# Side-chain edits in a nanobody designed against a YqcC-like protein

The target is a YqcC-like domain-containing protein from Gammaproteobacteria.

Target sequence: MPADIPGLLTDIEQALKALGWWQDAPPSPEALASTQPFCVDTLSLPQWLQFVLLPRLRALVAAGSPLPTRIAVYPMAVESFRGMKEDTQALAEAIAQLDEALSGQRVVRDA

Starting nanobody, numbered sequentially along the chain: EVQLVESGGGVVQPGGSLRLSCAASGFTVSSYYMYWYRQAAGIERELIASINPRGTTYYVDSVKGRFTISRDNSENTMYLQMNSLRAEDTGLYYCASLQPDSDYPWLWVMYWGQGTLVTVSS

The predicted pose of the binder on its target:
Amino acid sequence: MPADIPGLLTDIEQALKALGWWQDAPPSPEALASTQPFCVDTLSLPQWLQFVLLPRLRALVAAGSPLPTRIAVYPMAVESFRGMKEDTQALAEAIAQLDEALSGQRVVRDA
Amino acid sequence: EVQLVESGGGVVQPGGSLRLSCAASGFTVSSYYMYWYRQAAGIERELIASINPRGTTYYVDSVKGRFTISRDNSENTMYLQMNSLRAEDTGLYYCASLQPDSDYPWLWVMYWGQGTLVTVSS
């Protein structure tokens, strides 16, 4: 069955909103201009998802452009969410499903 | 360009120790998230330990207190010291690193070594 990439991106957006992590205002231009490939020095993972990952993937889908097939956001999500009080399970699951859909590789979930 | 090579696996009795090495090239180990995974026969590859650029470590409960992850920046090498080994620790051990993708540099991808076999048998 073809993967529903736009639906998976919406699942990530909805999970961010359910956690209260969806921001109305973007990070500063300095934070977004980081020379690190994923702004890891200036953005939290929720901010990176909202302001980098989702817009970039949505733009590729809208343009009919090739989508990345090497993707591993789930391991970083596990690292970032470890020990948090919030229940991040729905967000982590949505991220894992996106990784699987784009890469064609099974993502083993942490317990 | 990015390469990870594991070594140090072998056959050891229960209660024994081994030290695994992960020699890295094409990047500096202290600059990226580094991982040890293991894969037992018939089971999916599982994360067992990690170390981040700040030196913060994580271990899954099944290895906590027995395994120690470390790195040596002068040799650009990550290690896994495994003590009090059990039969359940038998498997193929992989090192891995989370890196930017060459075509989509805003995106994280995982690079893997080839694995080193650890057999714990009596």
């Amino acid at each position: 069955m073809p993967a529903d990439i736009p639906g998976l991106l919406t699942d990530i957006e909805q999970a961010l909103k359910a956690l209260g992590w969806w921001q109305d205002a973007p990070p500063s231009p300095e934070a977004l201009a980081s020379t690190q490939p994923f702004c890891v020095d200036t953005l939290s993972l929720p901010q990176w998802l909202q302001f980098v990952l989702l817009p970039r993937l949505r733009a590729l889908v809208a343009a009919g452009s090739p989508l990345p097939t090497r993707i591993a956001v789930y391991p970083m999500a596990v690292e970032s969410f470890r020990g948090m009080k919030e229940d991040t399970q729905a967000l982590a699951e949505a991220i894992a499903q996106l990784d699987e859909a784009l890469s064609g590789q099974r993502v083993v979930r942490d317990a | 360009e990015v390469q990870l090579v594991e070594s140090g696996g072998g056959v050891v009795q229960p209660g024994g120790s081994l030290r695994l090495s992960c020699a890295a090239s094409g990047f500096t180990v202290s600059s990226y998230y580094m991982y040890w995974y293991r894969q037992a026969a018939g089971i999916e590859r599982e994360l067992i330990a990690s170390i981040n650029p700040r030196g913060t470590t994580y271990y899954v409960d099944s290895v906590k207190g027995r395994f120690t992850i470390s790195r040596d920046n002068s040799e650009n090498t990550m290690y896994l010291q495994m003590n009090s080994l059990r039969a359940e620790d038998t498997g193929l051990y992989y090192c891995a690193s989370l890196q930017p993708d060459s075509d989509y540099p805003w995106l994280w991808v995982m690079y893997w070594g080839q694995g080193t076999l650890v057999t714990v048998s009596s």

All structures here are computed, and every statement about binding rests on their predicted interfaces rather than on measurement.

## 1. Positions 33 and 101

The first variant changes the binder's Y to W at position 33 in CDR1 and D to T at position 101 in CDR3. Y33 rests against target M76 and E79, while D101 forms a salt bridge with target R70. The mutant should bind far less avidly than the parent sequence, meaning the best design so far, and is discarded.

No reliable pose emerges. Added bulk and the lost charge pair are both plausible causes.

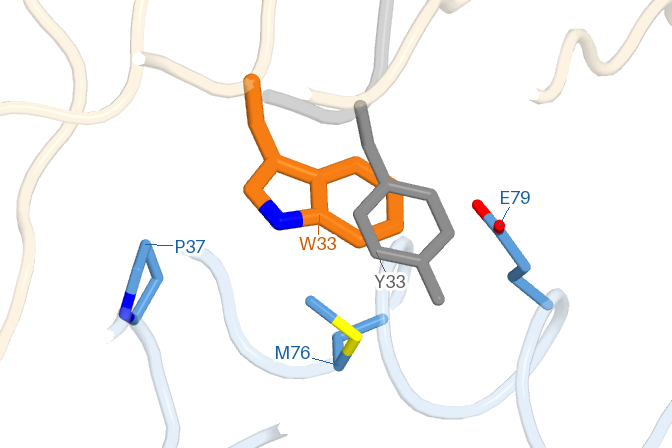
Y to W at position 33, with the old side chain gray, the new one orange and target P37, M76 and E79 blue. Throughout, dashed lines are the polar contacts of just the one model drawn; the text follows the consensus of the predictions, so the two can differ.

## 2. Positions 101 and 104

Here CDR3 takes D to W at position 101 and Y to L at position 104. D101 pairs with target R70, and Y104 lies against target L60, L67 and P68 while hydrogen-bonding to the P66 backbone. Relative to the parent sequence, these edits greatly weaken the predicted association, and neither is kept.

The binder's placement is uncertain. Tryptophan cannot replace the salt bridge, nor leucine the hydroxyl group, and either loss may contribute.

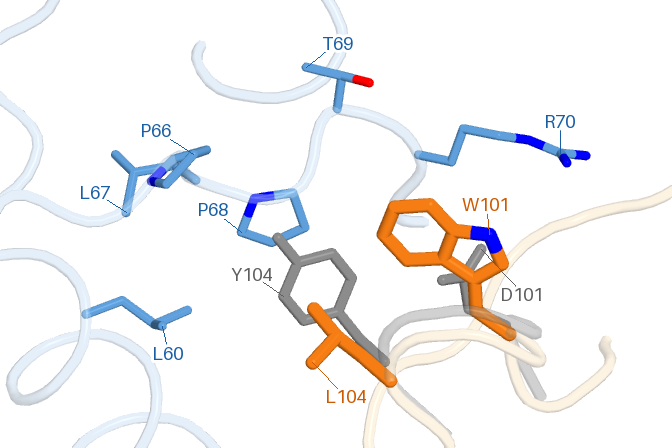
Y to L at position 104 and D to W at position 101, with target L60, P66, L67, P68 and R70.

## 3. Positions 100 and 110

The edits are P to A at position 100 and M to V at position 110, CDR3 sites that touch target P37 and P75, respectively. In prediction, this set underperforms the parent sequence by a wide margin and is dropped.

No dependable contacts can be read. Alanine may loosen a loop that proline restrains, and valine may be too short to reach target P75.

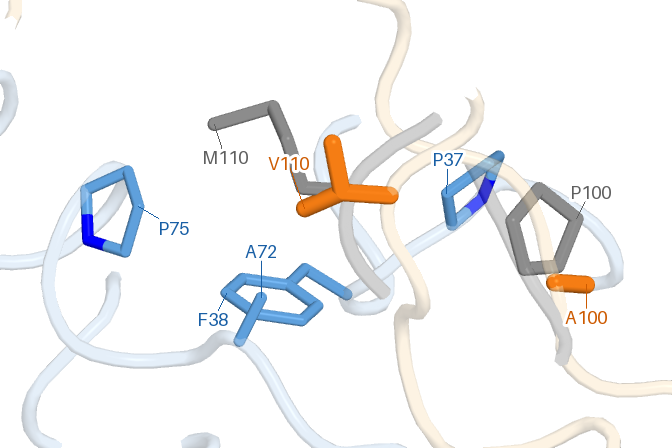
M to V at position 110 and P to A at position 100, with target P37, F38, A72 and P75.

## 4. Positions 105 and 110

This variant combines P to G at position 105 with M to R at position 110, both in CDR3. P105 has no consistent target partner, whereas M110 meets target P75. The likely effect is that binding gets much weaker, so the parent sequence stands.

The modelled complex is poorly defined. Glycine could make the loop too flexible, and arginine brings charge to a nonpolar contact.

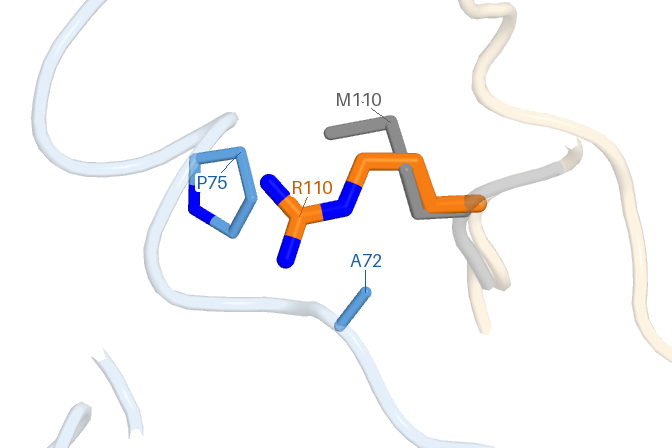
M to R at position 110, with target A72 and P75.

## 5. Positions 31 and 108

The edits are S to N at position 31 in CDR1 and W to A at position 108 in CDR3. S31 makes no lasting target contact. W108 presses on target F38, W48 and M76, and its backbone hydrogen-bonds to that of target A72. The mutant should bind more avidly than the parent sequence, and both edits carry forward.

N31 grazes target P37, and A108 retains the F38 contact and the backbone bond. Binder Y35 and W106 gain target P75 and L53, respectively, although binder Y111 loses its hydrogen bond to target R70. A smaller residue at 108 may let its neighbours settle closer, but its effect is not isolated.

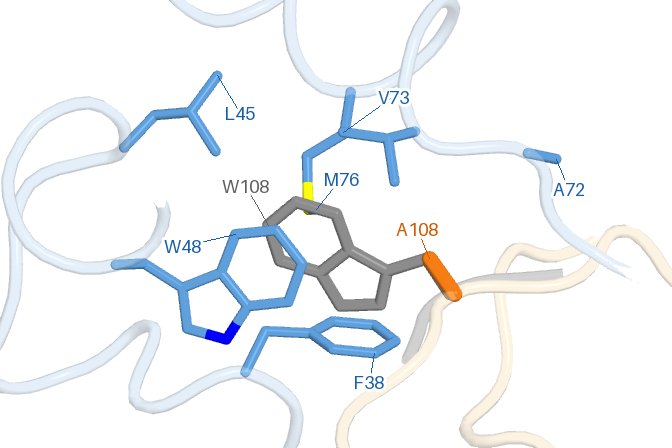
W to A at position 108, with target F38, W48, A72 and M76.

## 6. Positions 35 and 58

This variant has Y to E at position 35 in CDR1 and Y to R at position 58 in CDR2. Y35 contacts target P75 and E79, and Y58 lies against target R82. Relative to the parent sequence, the pair sharply weakens the modelled association and is set aside.

E35 only brushes P75, while R58 still touches R82, bringing positive charges together. Repulsion there and the loss of aromatic packing at 35 probably both count.

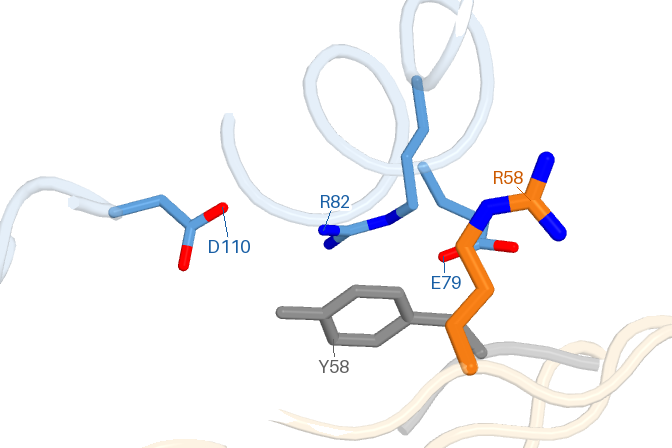
Y to R at position 58, with target E79, R82 and D110.

## 7. Positions 35 and 108

Here Y to L at position 35 accompanies A to M at position 108. Y35 touches target P75 and E79, while A108 touches target F38 and bonds to the A72 backbone. This set is expected to underperform the parent sequence, which is retained.

M108 keeps those contacts and adds target W48, V73 and M76. However, L35 loses E79 and scarcely reaches P75, and binder Y33 loses target V40. Extra packing at 108 apparently fails to offset the CDR1 losses.

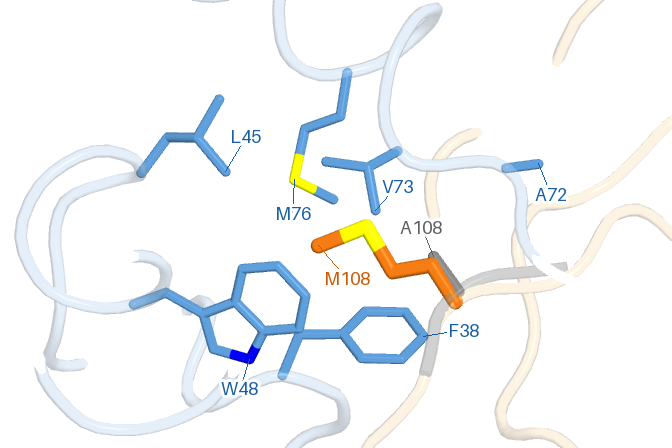
A to M at position 108, with target F38, W48, A72, V73 and M76.

## 8. Positions 33 and 104

The edits are Y to F at position 33 and Y to V at position 104. In the current parent sequence, Y33 contacts target V40, M76 and E79, and Y104 contacts target L60 and P68. The likely effect is that binding gets neither appreciably stronger nor weaker, and the edits are not adopted.

F33 keeps M76 and E79, whereas V104 has no stable partner. Neither the hydroxyl at 33 nor the ring at 104 seems essential in this background.

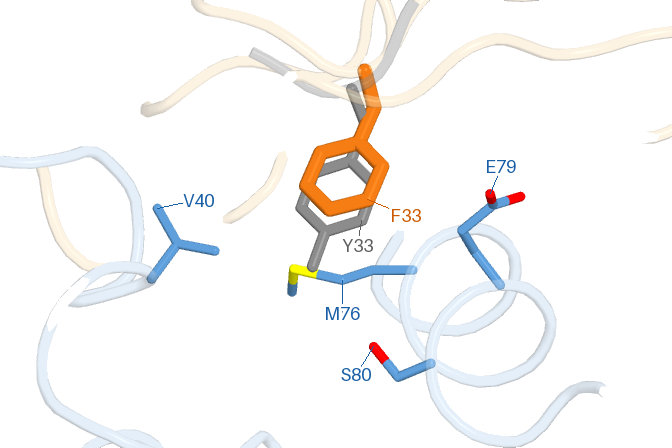
Y to F at position 33, with target V40, M76, E79 and S80.

## 9. Positions 50 and 108

This variant pairs S to G at position 50 in CDR2 with A to E at position 108. S50 hydrogen-bonds to target E79, and A108 meets target F38 and the A72 backbone. The mutant should bind much less avidly than the parent sequence and goes no further.

No trustworthy binding mode appears. Glycine removes the hydrogen-bonding hydroxyl, and glutamate is probably costly to bury beside F38.

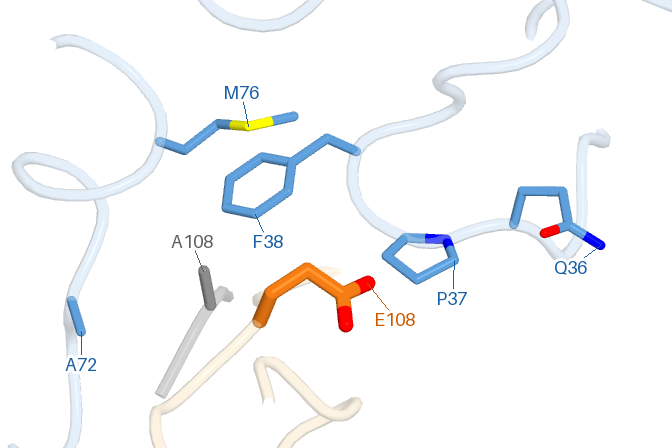
A to E at position 108, with target P37, F38, A72 and M76.

## 10. Positions 98 and 100

CDR3 now takes L to Y at position 98 and P to L at position 100. L98 touches target A72 and M76, and P100 touches target P37 and F38. Relative to the parent sequence, the edits strengthen the predicted association, and both are kept.

Y98 nestles against target P37, F38 and M76 and hydrogen-bonds to the backbones of A72 and M76, while L100 covers target T35 and P37. Among other shifts, binder Y104 gains target L67, binder W106 trades target L60 for V52, and framework E44 loses a salt bridge to target R106. Tyrosine plausibly suits this site by offering both a ring for nonpolar surfaces and a hydroxyl for the backbone, though L100 may share the credit.

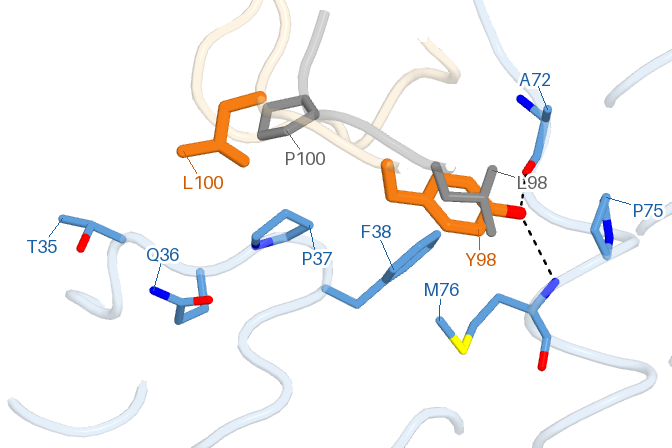
L to Y at position 98 and P to L at position 100, with target T35, P37, F38, A72 and M76.

## 11. Positions 33 and 98

The edits are Y to R at position 33 and Y to K at position 98. Y33 lies against target V40, M76 and E79, while Y98 engages target P37, F38, A72 and M76. In prediction, this set falls far short of the parent sequence and is discarded.

The pose is unresolved. Lysine probably fits poorly, putting a charge where the ring meets nonpolar side chains, but this variant alone cannot separate the edits.

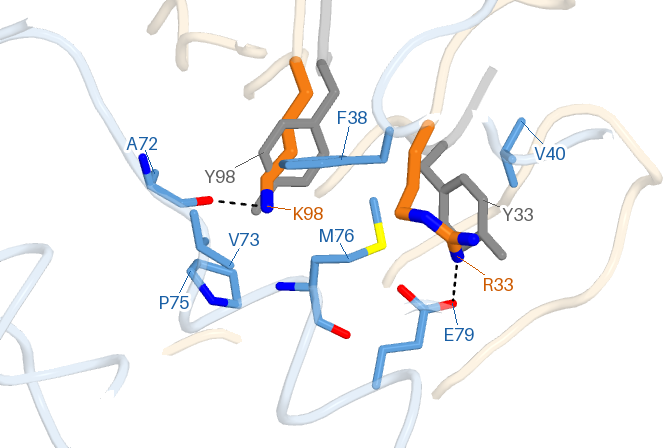
Y to K at position 98 and Y to R at position 33, with target F38, V40, A72, M76 and E79.

## 12. Positions 100 and 108

Here L to F at position 100 joins A to L at position 108. L100 contacts target T35 and P37, and A108 contacts target P37 and F38. The expected effect is that binding gets much weaker, leaving the parent sequence unchanged.

The binder finds no well-defined position. Enlarging two side chains that both border target P37 may overcrowd that loop.

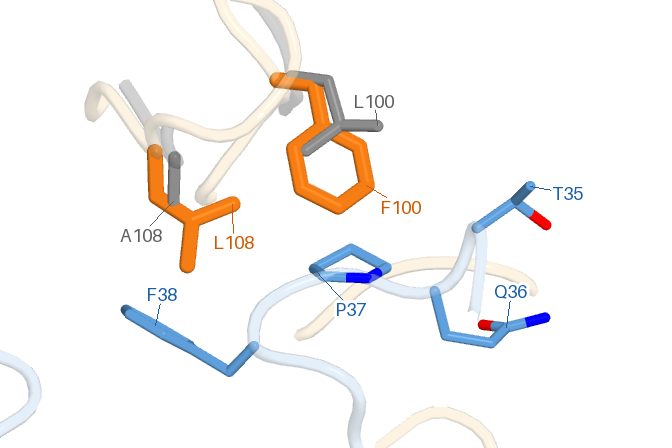
A to L at position 108 and L to F at position 100, with target T35, Q36, P37 and F38.

## 13. Positions 33 and 108

This variant combines Y to R at position 33 with A to P at position 108. Y33 touches target V40, M76 and E79, and A108 touches target P37 and F38. The mutant should bind more avidly than the parent sequence, which it replaces.

R33 forms a salt bridge with target E79, against which binder Y35 now also packs. P108 keeps P37 and F38 and adds target W48. Charge pairing and a compact, rigid ring may both help. Because R33 also occurs in variant 11, K98 becomes the likelier cause of that decline.

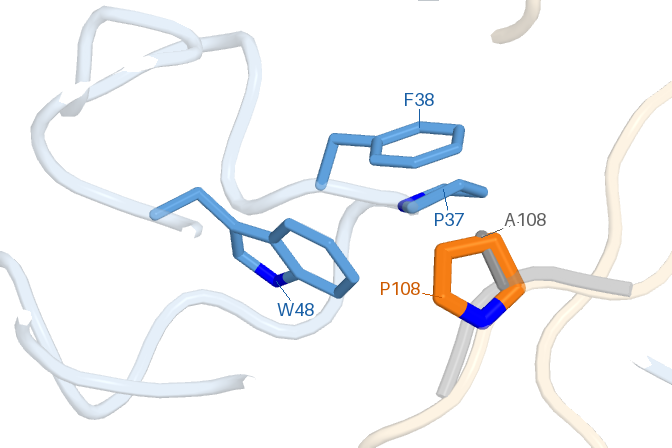
A to P at position 108, with target P37, F38 and W48.

## 14. Positions 32 and 98

The edits are Y to N at position 32 in CDR1 and Y to L at position 98. Y32 rests on target P37, while Y98 contacts target P37, F38 and M76 and bonds to the A72 and M76 backbones. Relative to the parent sequence, the pair greatly weakens the computed association and is dropped.

N32 has no persistent contact, and L98 keeps F38 and M76 without the hydrogen bonds. The binder shifts, and its Y35 no longer packs against target E79, suggesting that one or both replaced tyrosines anchor the pose.

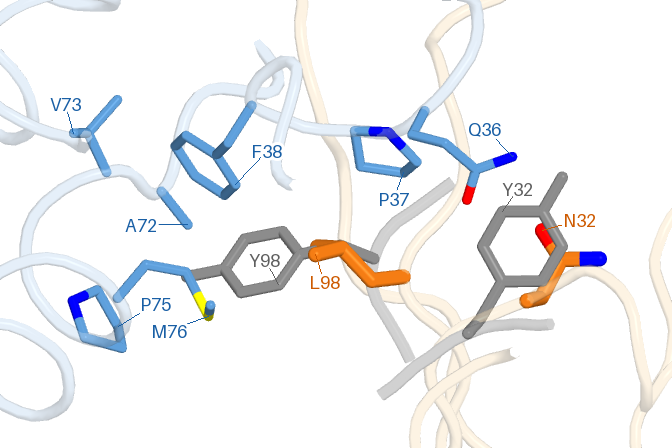
Y to L at position 98 and Y to N at position 32, with target P37, F38, A72 and M76.

## 15. Positions 32 and 108

Here Y to N at position 32 accompanies P to W at position 108. Y32 touches target P37, and P108 touches target P37, F38 and W48. This set is predicted to underperform the parent sequence severely and is not kept.

N32 again lacks a regular partner. W108 spreads over target T35, Q36, P37 and F38, while binder L100 loses T35 and P37, and binder M110 gains target P75. The large indole appears to displace L100, although the missing ring at 32 may also matter.

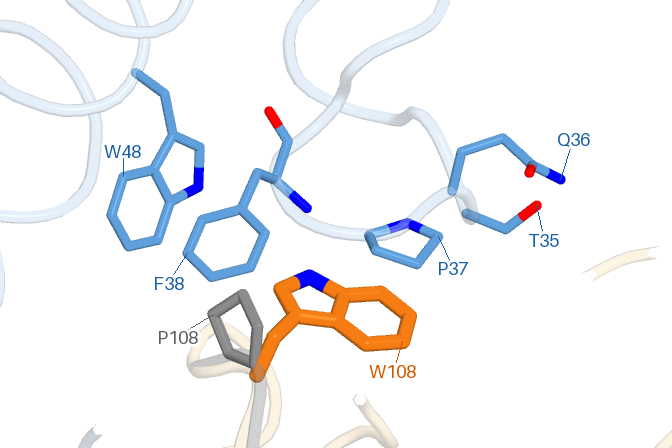
P to W at position 108, with target T35, Q36, P37, F38 and W48.

## 16. Positions 32 and 108

This variant has Y to W at position 32 and P to I at position 108. Both old residues contact target P37, and P108 also meets target F38 and W48. The likely effect is that binding gets far weaker, so the parent sequence remains.

W32 now touches F38, and I108 moves to target M76. Binder Y98 loses target P37 and F38, and binder L100 loses target T35. The larger residues seem to disrupt this cluster, outweighing contacts gained with target L60 and P75.

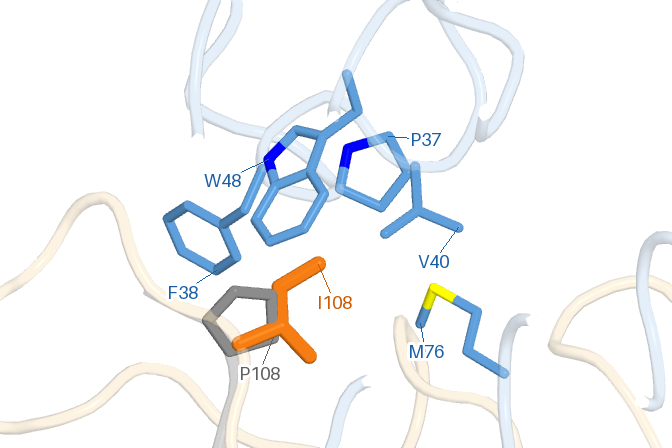
P to I at position 108, with target P37, F38, W48 and M76.

## What the predictions favor

The best design is variant 13, predicted to bind far better than the starting nanobody. It carries N31, R33, Y98, L100 and P108.

Final sequence: EVQLVESGGGVVQPGGSLRLSCAASGFTVSNYRMYWYRQAAGIERELIASINPRGTTYYVDSVKGRFTISRDNSENTMYLQMNSLRAEDTGLYYCASYQLDSDYPWLPVMYWGQGTLVTVSS

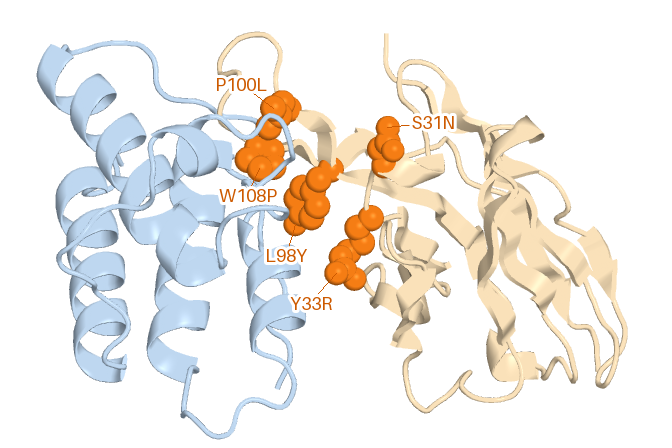
The final complex, with the target pale blue, the binder pale orange and side chains that differ from the start as orange spheres.

The predictions favor a closely fitted cluster around target P37 and F38. The binder supplies tyrosine at 32, leucine at 100, a compact proline or alanine at 108, and a tyrosine at 98 that also hydrogen-bonds to the target backbone. Target E79 is well matched by binder R33 and Y35, and target R82 by the uncharged ring of binder Y58.

Binder W106 and L107 cover a largely hydrophobic surface including target V52, L53, L57, P68 and I71, while binder V109 and Y111 meet target R70, although no variant tests these positions. Binder Y104 adds packing but appears replaceable.

The predictions disfavor bulky or charged residues at 108, lysine or leucine at 98, loss of tyrosine at 32 or 35, and positive charge facing target R82. Variants that replace binder S50, D101, P105 or M110 also fare poorly. Since all edits come in pairs, these preferences are inferences, but together they favor complementary charge and side chains that leave room for their neighbours.